The starting design is a 63-residue, three-helix minibinder that lies against a mostly helical surface of its target, an HTH domain-containing protein from Bacillaceae.

Target sequence: MSNEKLLEQVAKVSAETAVKTALEYMEQKQLKAQKNRRDMRLRNTKLLLKHYRSFVLHSKDLQIELDELEVPDDVFEEMHSNELVVESIKRSKKRTLAMVKFIDQMLRVYRVLCEESGRDEEVRKYKTIYHLYISQERLSAEEVSERHNIDKRTVYKDVNKAVEVLSSLVFGIDSITMNR

Starting design: MDLELFEKLIEHYQRIKEKYGNLPVEELMWDIFRFLQKHGSTSEEWEEYVREFVRFKRAEDAQ

Folding the sequences together gives this model.
Amino acid sequence: MSNEKLLEQVAKVSAETAVKTALEYMEQKQLKAQKNRRDMRLRNTKLLLKHYRSFVLHSKDLQIELDELEVPDDVFEEMHSNELVVESIKRSKKRTLAMVKFIDQMLRVYRVLCEESGRDEEVRKYKTIYHLYISQERLSAEEVSERHNIDKRTVYKDVNKAVEVLSSLVFGIDSITMNR
Amino acid sequence: MDLELFEKLIEHYQRIKEKYGNLPVEELMWDIFRFLQKHGSTSEEWEEYVREFVRFKRAEDAQ
Repeated sequence: MSNEKLLEQVAKVSAETAVKTALEYMEQKQLKAQKNRRDMRLRNTKLLLKHYRSFVLHSKDLQIELDELEVPDDVFEEMHSNELVVESIKRSKKRTLAMVKFIDQMLRVYRVLCEESGRDEEVRKYKTIYHLYISQERLSAEEVSERHNIDKRTVYKDVNKAVEVLSSLVFGIDSITMNR
Repeated sequence: MDLELFEKLIEHYQRIKEKYGNLPVEELMWDIFRFLQKHGSTSEEWEEYVREFVRFKRAEDAQ
């Protein structure tokens, strides 16, 4: 093998190694970005649930008809931010009402998903979310555990699993397919 | 429920499936939501379409 041919082989192996290393780095970076987006969606979903009653109260006096199912583009962009700002939503009673209606619809979908499963445990998860965050009369986690005759730790597990599903509902296909 | 609209919803889903693959039903709801909004379903009718779509999707996944 000539020295020129040996040098060509070394260059080829070096280039192949560099490409493999770059692809591995890009994959790791993409996986980390996906995890960060998932964590953001879960956090924002929990934040929306925690403030749902506040949103209802803030928009209670508003008597306008909105086109149902409509979320303003700037509210949608804020829901995808690293730092969801509840006060930004509440600056406008119209935006707050639109958010309430959007959350209401996704909760209706969540109820249907749980009911169609045919499993009592899935329906219990919906009822847990409803009583903790949504119903006019708030129940504590202890009161929910007593009502459902389950351990308080199971109530928290139910919340966590429900939030994962609700995150997918609230953020839609963006939660799965985006390389953003 | 308008069966013609439901057929259009299924055709829309098939296009999503070609583009993104076989996604879980809960991950499809944003596009289903916008499709129903654009094609004139009311919020009162929306649950009926969603329930039938969920049944369709789960029956499909069981195969």

All structures and binding outcomes here are model predictions, not experimental findings.

The binder's Y20 on helix 1 and L23 in the following loop rest on the target around I173. Helix 2 runs from V25, against target L113, to Q37, against target L69. Helix 3 sets W46, V50 and V54 along target V109 and L113, while its charged residues meet target R108, R111, E115 and E116. Every change is made to the binder, and residues numbered above 63 belong to the target.

Assume R to L at position 55 is introduced. Is binding predicted to drop?

Prediction: Yes, it is predicted to drop. On helix 3, R55 lies against target E116 and forms a salt bridge with it. Leucine only grazes that glutamate, so the lost charge pairing is the likely cost.

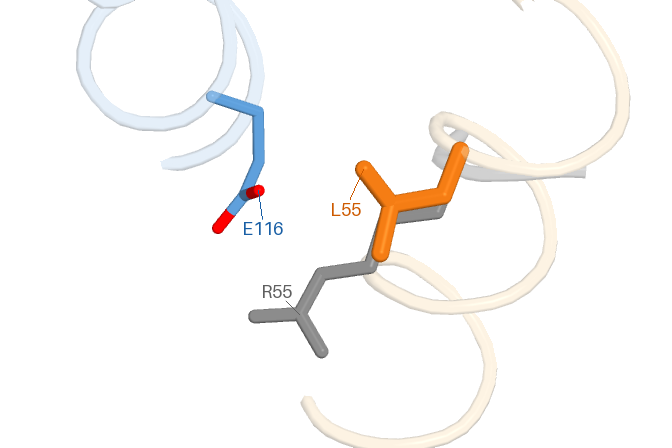
R to L at position 55, with the old side chain in gray, the new one in orange and target E116 in blue. Here and below, any dashes link polar atoms that lie close in one sampled model; the discussion ignores those that don't recur across predictions.

Where does the variant with E to Y at position 26 land relative to the running best?

Prediction: On par. E26, on helix 2, rests against target S168 and L169. Tyrosine brushes these along with L113 and V165, and the wider but lighter contact seems an even trade.

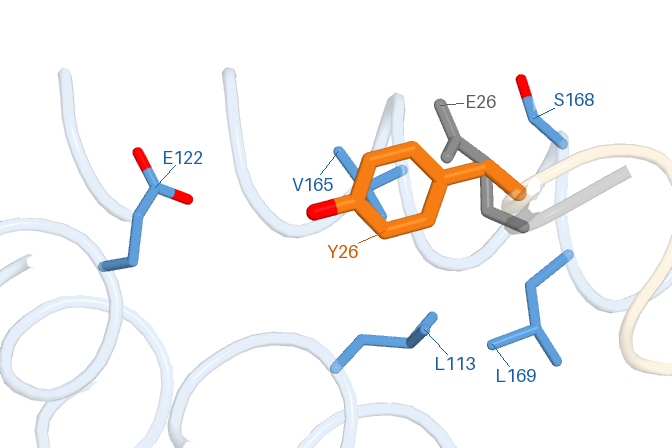
E to Y at position 26, with target L113, V165, S168 and L169.

What happens to binding when the binder carries R to M at position 55?

Prediction: Binding probably deteriorates. Methionine is long and flexible like arginine, yet it hardly reaches target E116 and cannot form the salt bridge. Together with leucine, it suggests that the charge matters here.

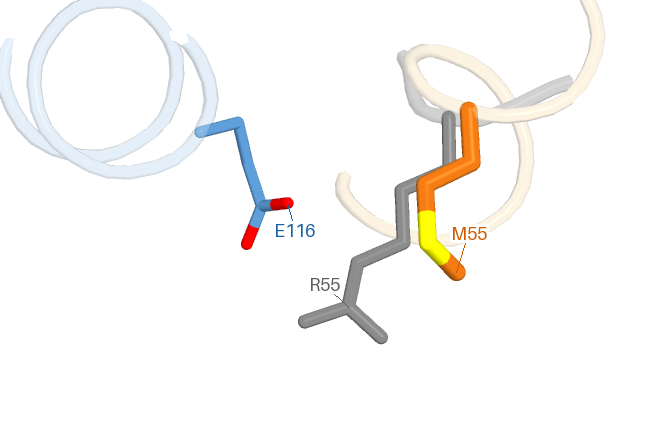
R to M at position 55, with target E116.

How does predicted affinity respond to R to L at position 58?

Prediction: It falls sharply. R58, near the end of helix 3, donates a hydrogen bond to the backbone of target L113, which a leucine side chain cannot do. The variant has no reliable modelled placement on the target, however, so the cause is uncertain.

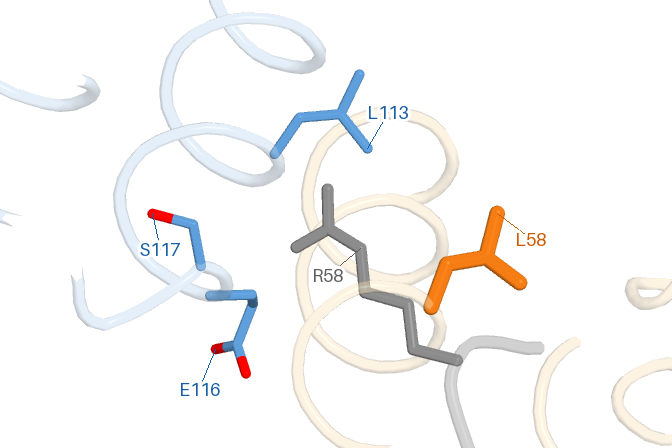
R to L at position 58, laid onto the earlier design's pose, with target L113, E116 and S117.

Suppose we introduce R to P at position 51. Is binding predicted to drop?

Prediction: Yes, a drop is expected. R51, on helix 3, sits near the like-charged target R111 but touches V112 and forms salt bridges with E115 and E116. Proline keeps only the V112 contact and, lacking a backbone amide hydrogen, may also strain the helix.

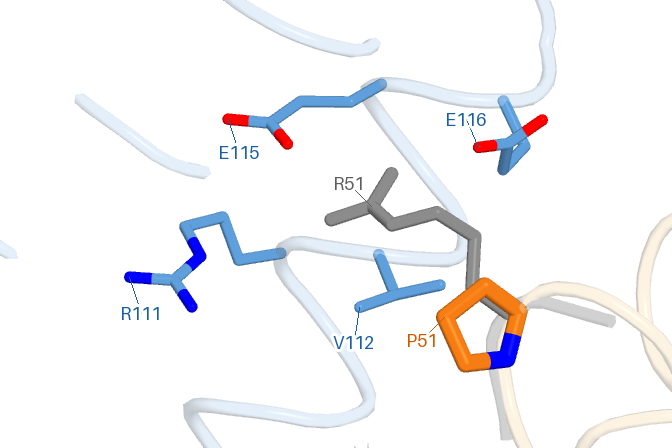
R to P at position 51, with target R111, V112, E115 and E116.

Where does a variant with L to Y at position 23 and R to Y at position 51 land?

Prediction: Below the running best. In the loop, Y23 keeps target I176 and exchanges I173 for R180. Y51 still lies against V112 and E116, but the salt bridges at this position disappear, and binder R58 replaces R55 in pairing with E116. Either change could be responsible.

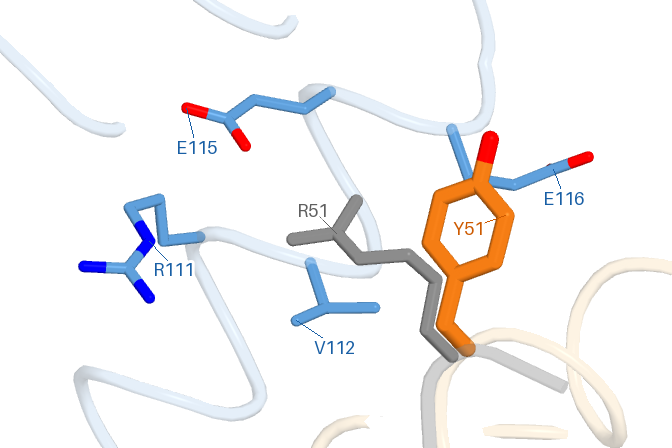
R to Y at position 51, with target R111, V112, E115 and E116.

What happens to binding with R to H at position 51?

Prediction: It probably stays level. Histidine remains against target V112 and E116 and hydrogen bonds to the latter. That bond, and less positive charge near R111, may offset the lost salt bridges.

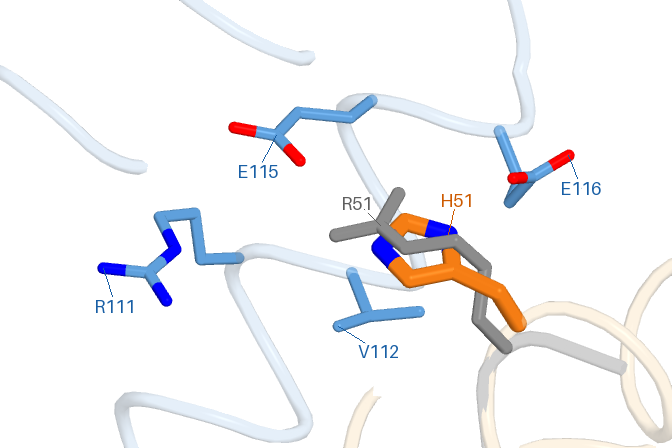
R to H at position 51, with target R111, V112, E115 and E116.

How does predicted affinity respond to E to V at position 44 together with R to K at position 51?

Prediction: It holds steady. The loop residue E44 has no lasting target contact, and valine only skims R108. Lysine lies against E116 without arginine's salt bridges, again suggesting that position 51 can do without them. The starting design remains the running best.

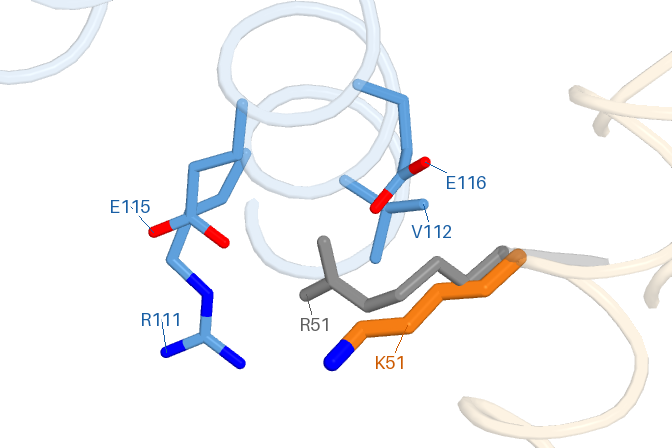
R to K at position 51, with target R111, V112, E115 and E116.

Assume E to Y at position 27 is introduced. Is binding predicted to drop?

Prediction: No, it is predicted to rise. This helix 2 position keeps its backbone-to-backbone hydrogen bond with target I173 and its contact with I176, while the ring also reaches S168. Binder I16 now meets I173 too. Fuller coverage of this largely nonpolar patch plausibly explains the gain, and Y27 is carried forward.

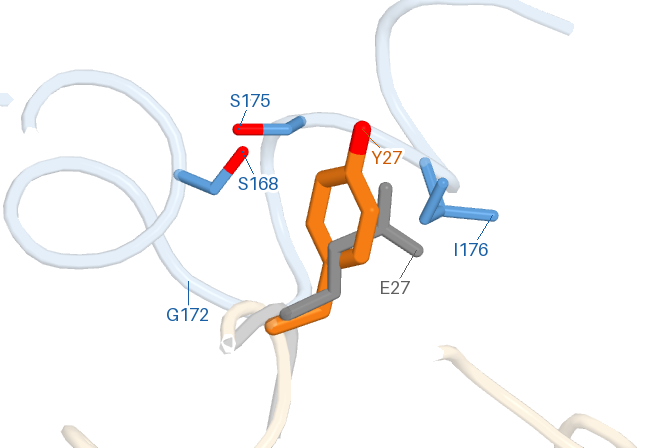
E to Y at position 27, with target S168, G172, S175 and I176.

Where does E to D at position 44 land relative to the new running best?

Prediction: On par. Neither acid holds a steady contact with the target, so shortening this loop side chain presumably leaves the interface much as it is.

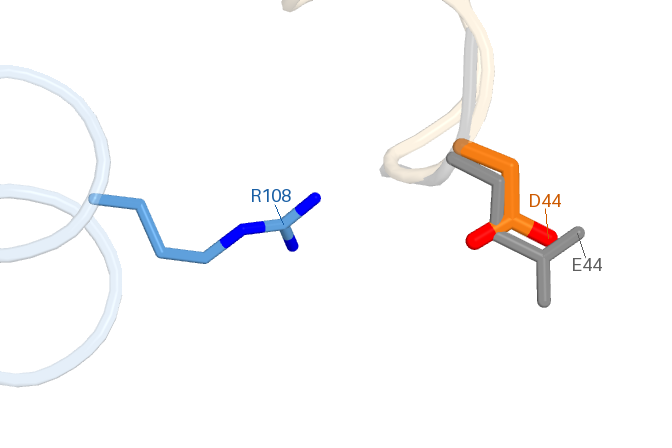
E to D at position 44, with target R108.

What happens to binding when the binder carries Y to I at position 20 and F to W at position 33?

Prediction: Binding probably deteriorates. On helix 1, Y20 covers target I173 and T177, whereas isoleucine makes only glancing contact with I173 and I176. On helix 2, tryptophan keeps phenylalanine's contact with Q105 and adds V71 and F102. Lost coverage at 20 or excess bulk at 33 could be the cause.

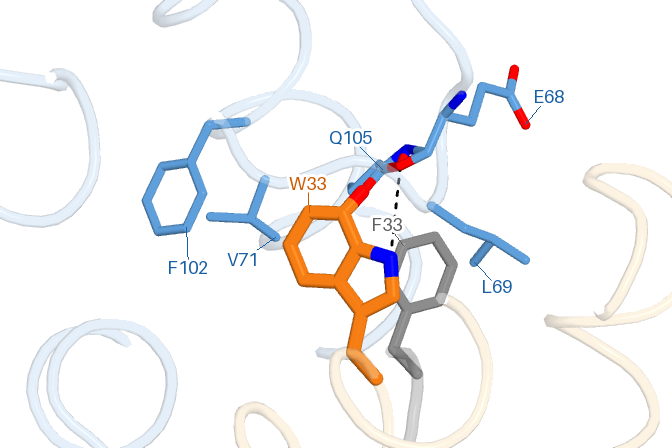
F to W at position 33, with target V71, F102 and Q105.

What does I to M at position 16 do to predicted affinity?

Prediction: It falls. Both side chains reach from helix 1 to target I173. Elsewhere, binder D31 loses I173 and W30 gains V71, but these shifts do not clearly explain the result.

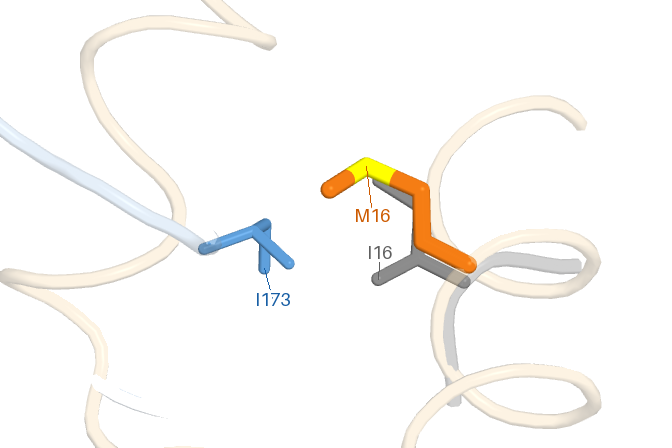
I to M at position 16, with target I173.

Suppose R to L at position 58 is introduced with Y27 now in place. Is binding predicted to drop?

Prediction: Yes, and steeply. In the running best, R58 hydrogen bonds to the backbones of target L113 and E116. With leucine there is again no trustworthy bound arrangement to inspect, so Y27 does not rescue this change.

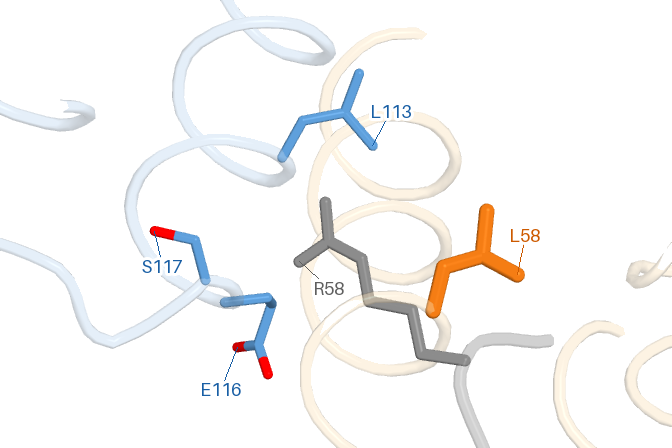
R to L at position 58, laid onto the earlier design's pose, with target L113, E116 and S117.

Where does a variant with E to Y at position 26 and V to T at position 50 land?

Prediction: Below the running best. Position 26 trades target S168 for L113 and V165, while position 50, on helix 3, stays against V112. Threonine's hydroxyl may suit that nonpolar contact poorly. Still, Y26 is neutral alone only as tested without Y27, so we cannot assign the loss to T50.

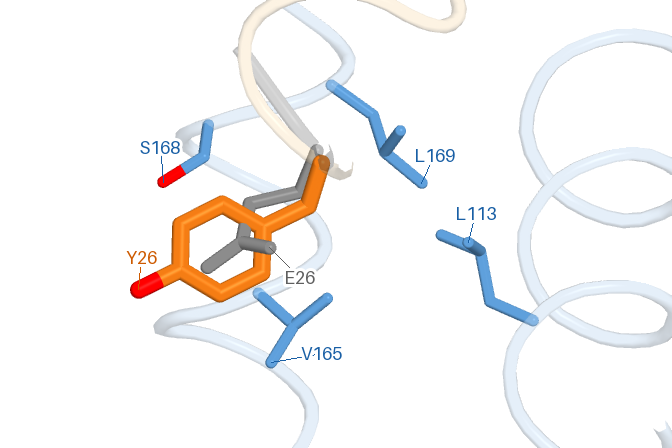
E to Y at position 26, with target L113, V165, S168 and L169.

What happens to binding with F to N at position 33?

Prediction: Binding probably improves. Phenylalanine presses against target Q105, whereas asparagine lightly touches Q105, M106 and V109, and binder W46 regains the contact with Q105 that it has in the starting design. A smaller, polar residue may let its neighbors settle more closely. N33 joins Y27 in the running best.

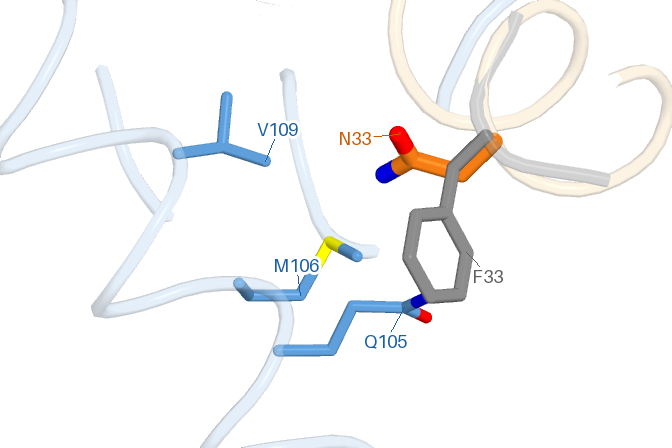
F to N at position 33, with target Q105, M106 and V109.

How does predicted affinity respond to D to Y at position 31?

Prediction: It falls. From helix 2, aspartate just grazes target I173, and tyrosine makes fuller contact. Binder Q37 and W46 also gain L69, but W30 loses F102. The ring may disturb its neighbor, though the contacts leave the reason open.

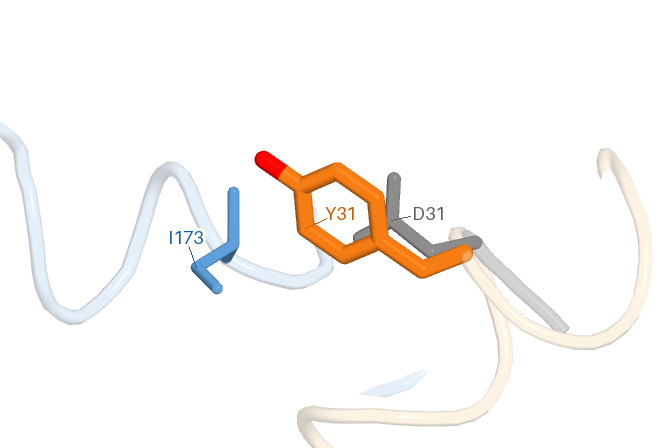
D to Y at position 31, with target I173.

Assume W to R at position 30 and R to F at position 58 are introduced together. Is binding predicted to drop?

Prediction: No, it is predicted to rise. On helix 2, R30 keeps tryptophan's contact with target F76, gives up F102 and hydrogen bonds to the backbone of V170. F58 loses arginine's hydrogen bonds to the L113 and E116 backbones and lies against E116 instead. Those bonds therefore seem dispensable here, and a flat ring may offer a fit that leucine cannot. Neither change can be credited alone, and both are carried forward.

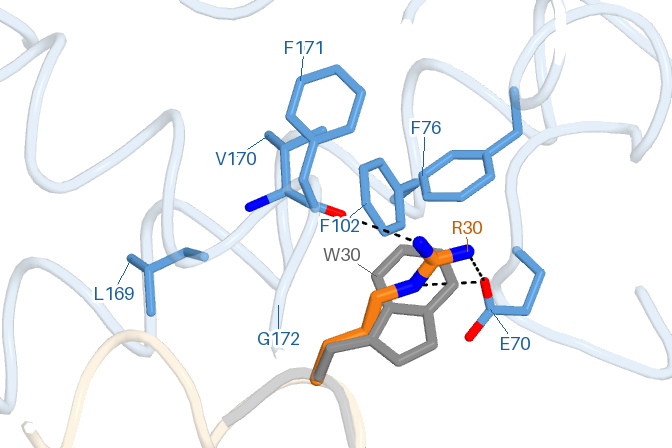
W to R at position 30, with target F76, F102 and V170.

Where does Y to V at position 27 land relative to the running best?

Prediction: On par, so Y27 stays. Valine keeps the backbone hydrogen bond with target I173 and the contact with I176, and leans on I173 in place of S168 and S175. An uncharged side chain that covers this patch may matter more than the ring itself.

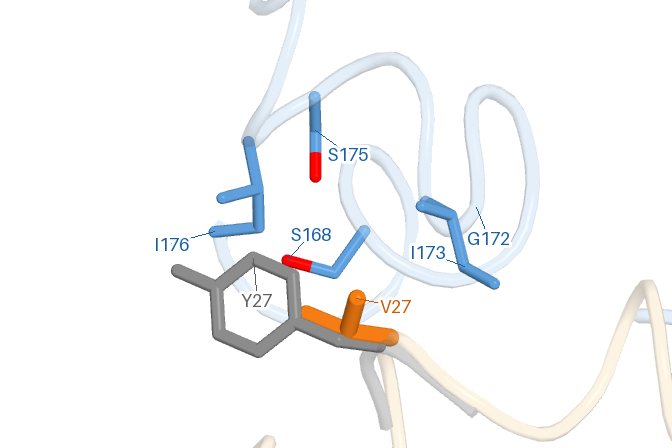
Y to V at position 27, with target S168, I173, S175 and I176.

The overall best design carries E to Y at position 27, W to R at position 30, F to N at position 33 and R to F at position 58. It is predicted to bind far better than the start, and its interface is modelled with confidence.

Final design: MDLELFEKLIEHYQRIKEKYGNLPVEYLMRDINRFLQKHGSTSEEWEEYVREFVRFKFAEDAQ

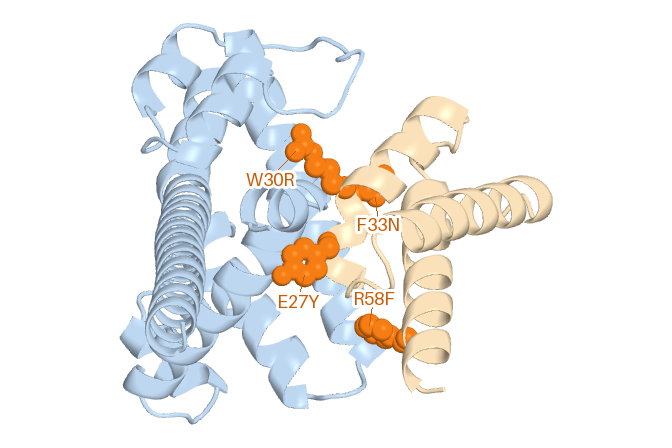
The whole final complex, with the target in pale blue, the binder in pale orange and the side chains that differ from the start as orange spheres.

So what does this target want from a binder? Around target I173 and I176, the predictions favor uncharged coverage: tyrosine or valine at binder position 27, whose backbone hydrogen bonds to I173, supported by I16, Y20 and L23. Further along helix 2, they favor a small polar asparagine at 33 beside target Q105. They also favor arginine at 30, reaching the target backbone, when it comes with phenylalanine at 58.

On helix 3, the favored design keeps nonpolar W46, V50 and V54 against target V109, V112 and L113, with E47 paired to R108 and R111 and a positive charge at 55 facing E116. Position 51 accepts arginine, histidine or lysine, and position 44 appears permissive.

The predictions disfavor leucine at 58 most strongly, and also leucine or methionine at 55, proline at 51, methionine at 16 and tyrosine at 31. They count against Y23 with Y51, I20 with W33, and Y26 with T50, though only as pairs. A larger side chain or a closer contact does not by itself bring better predicted binding.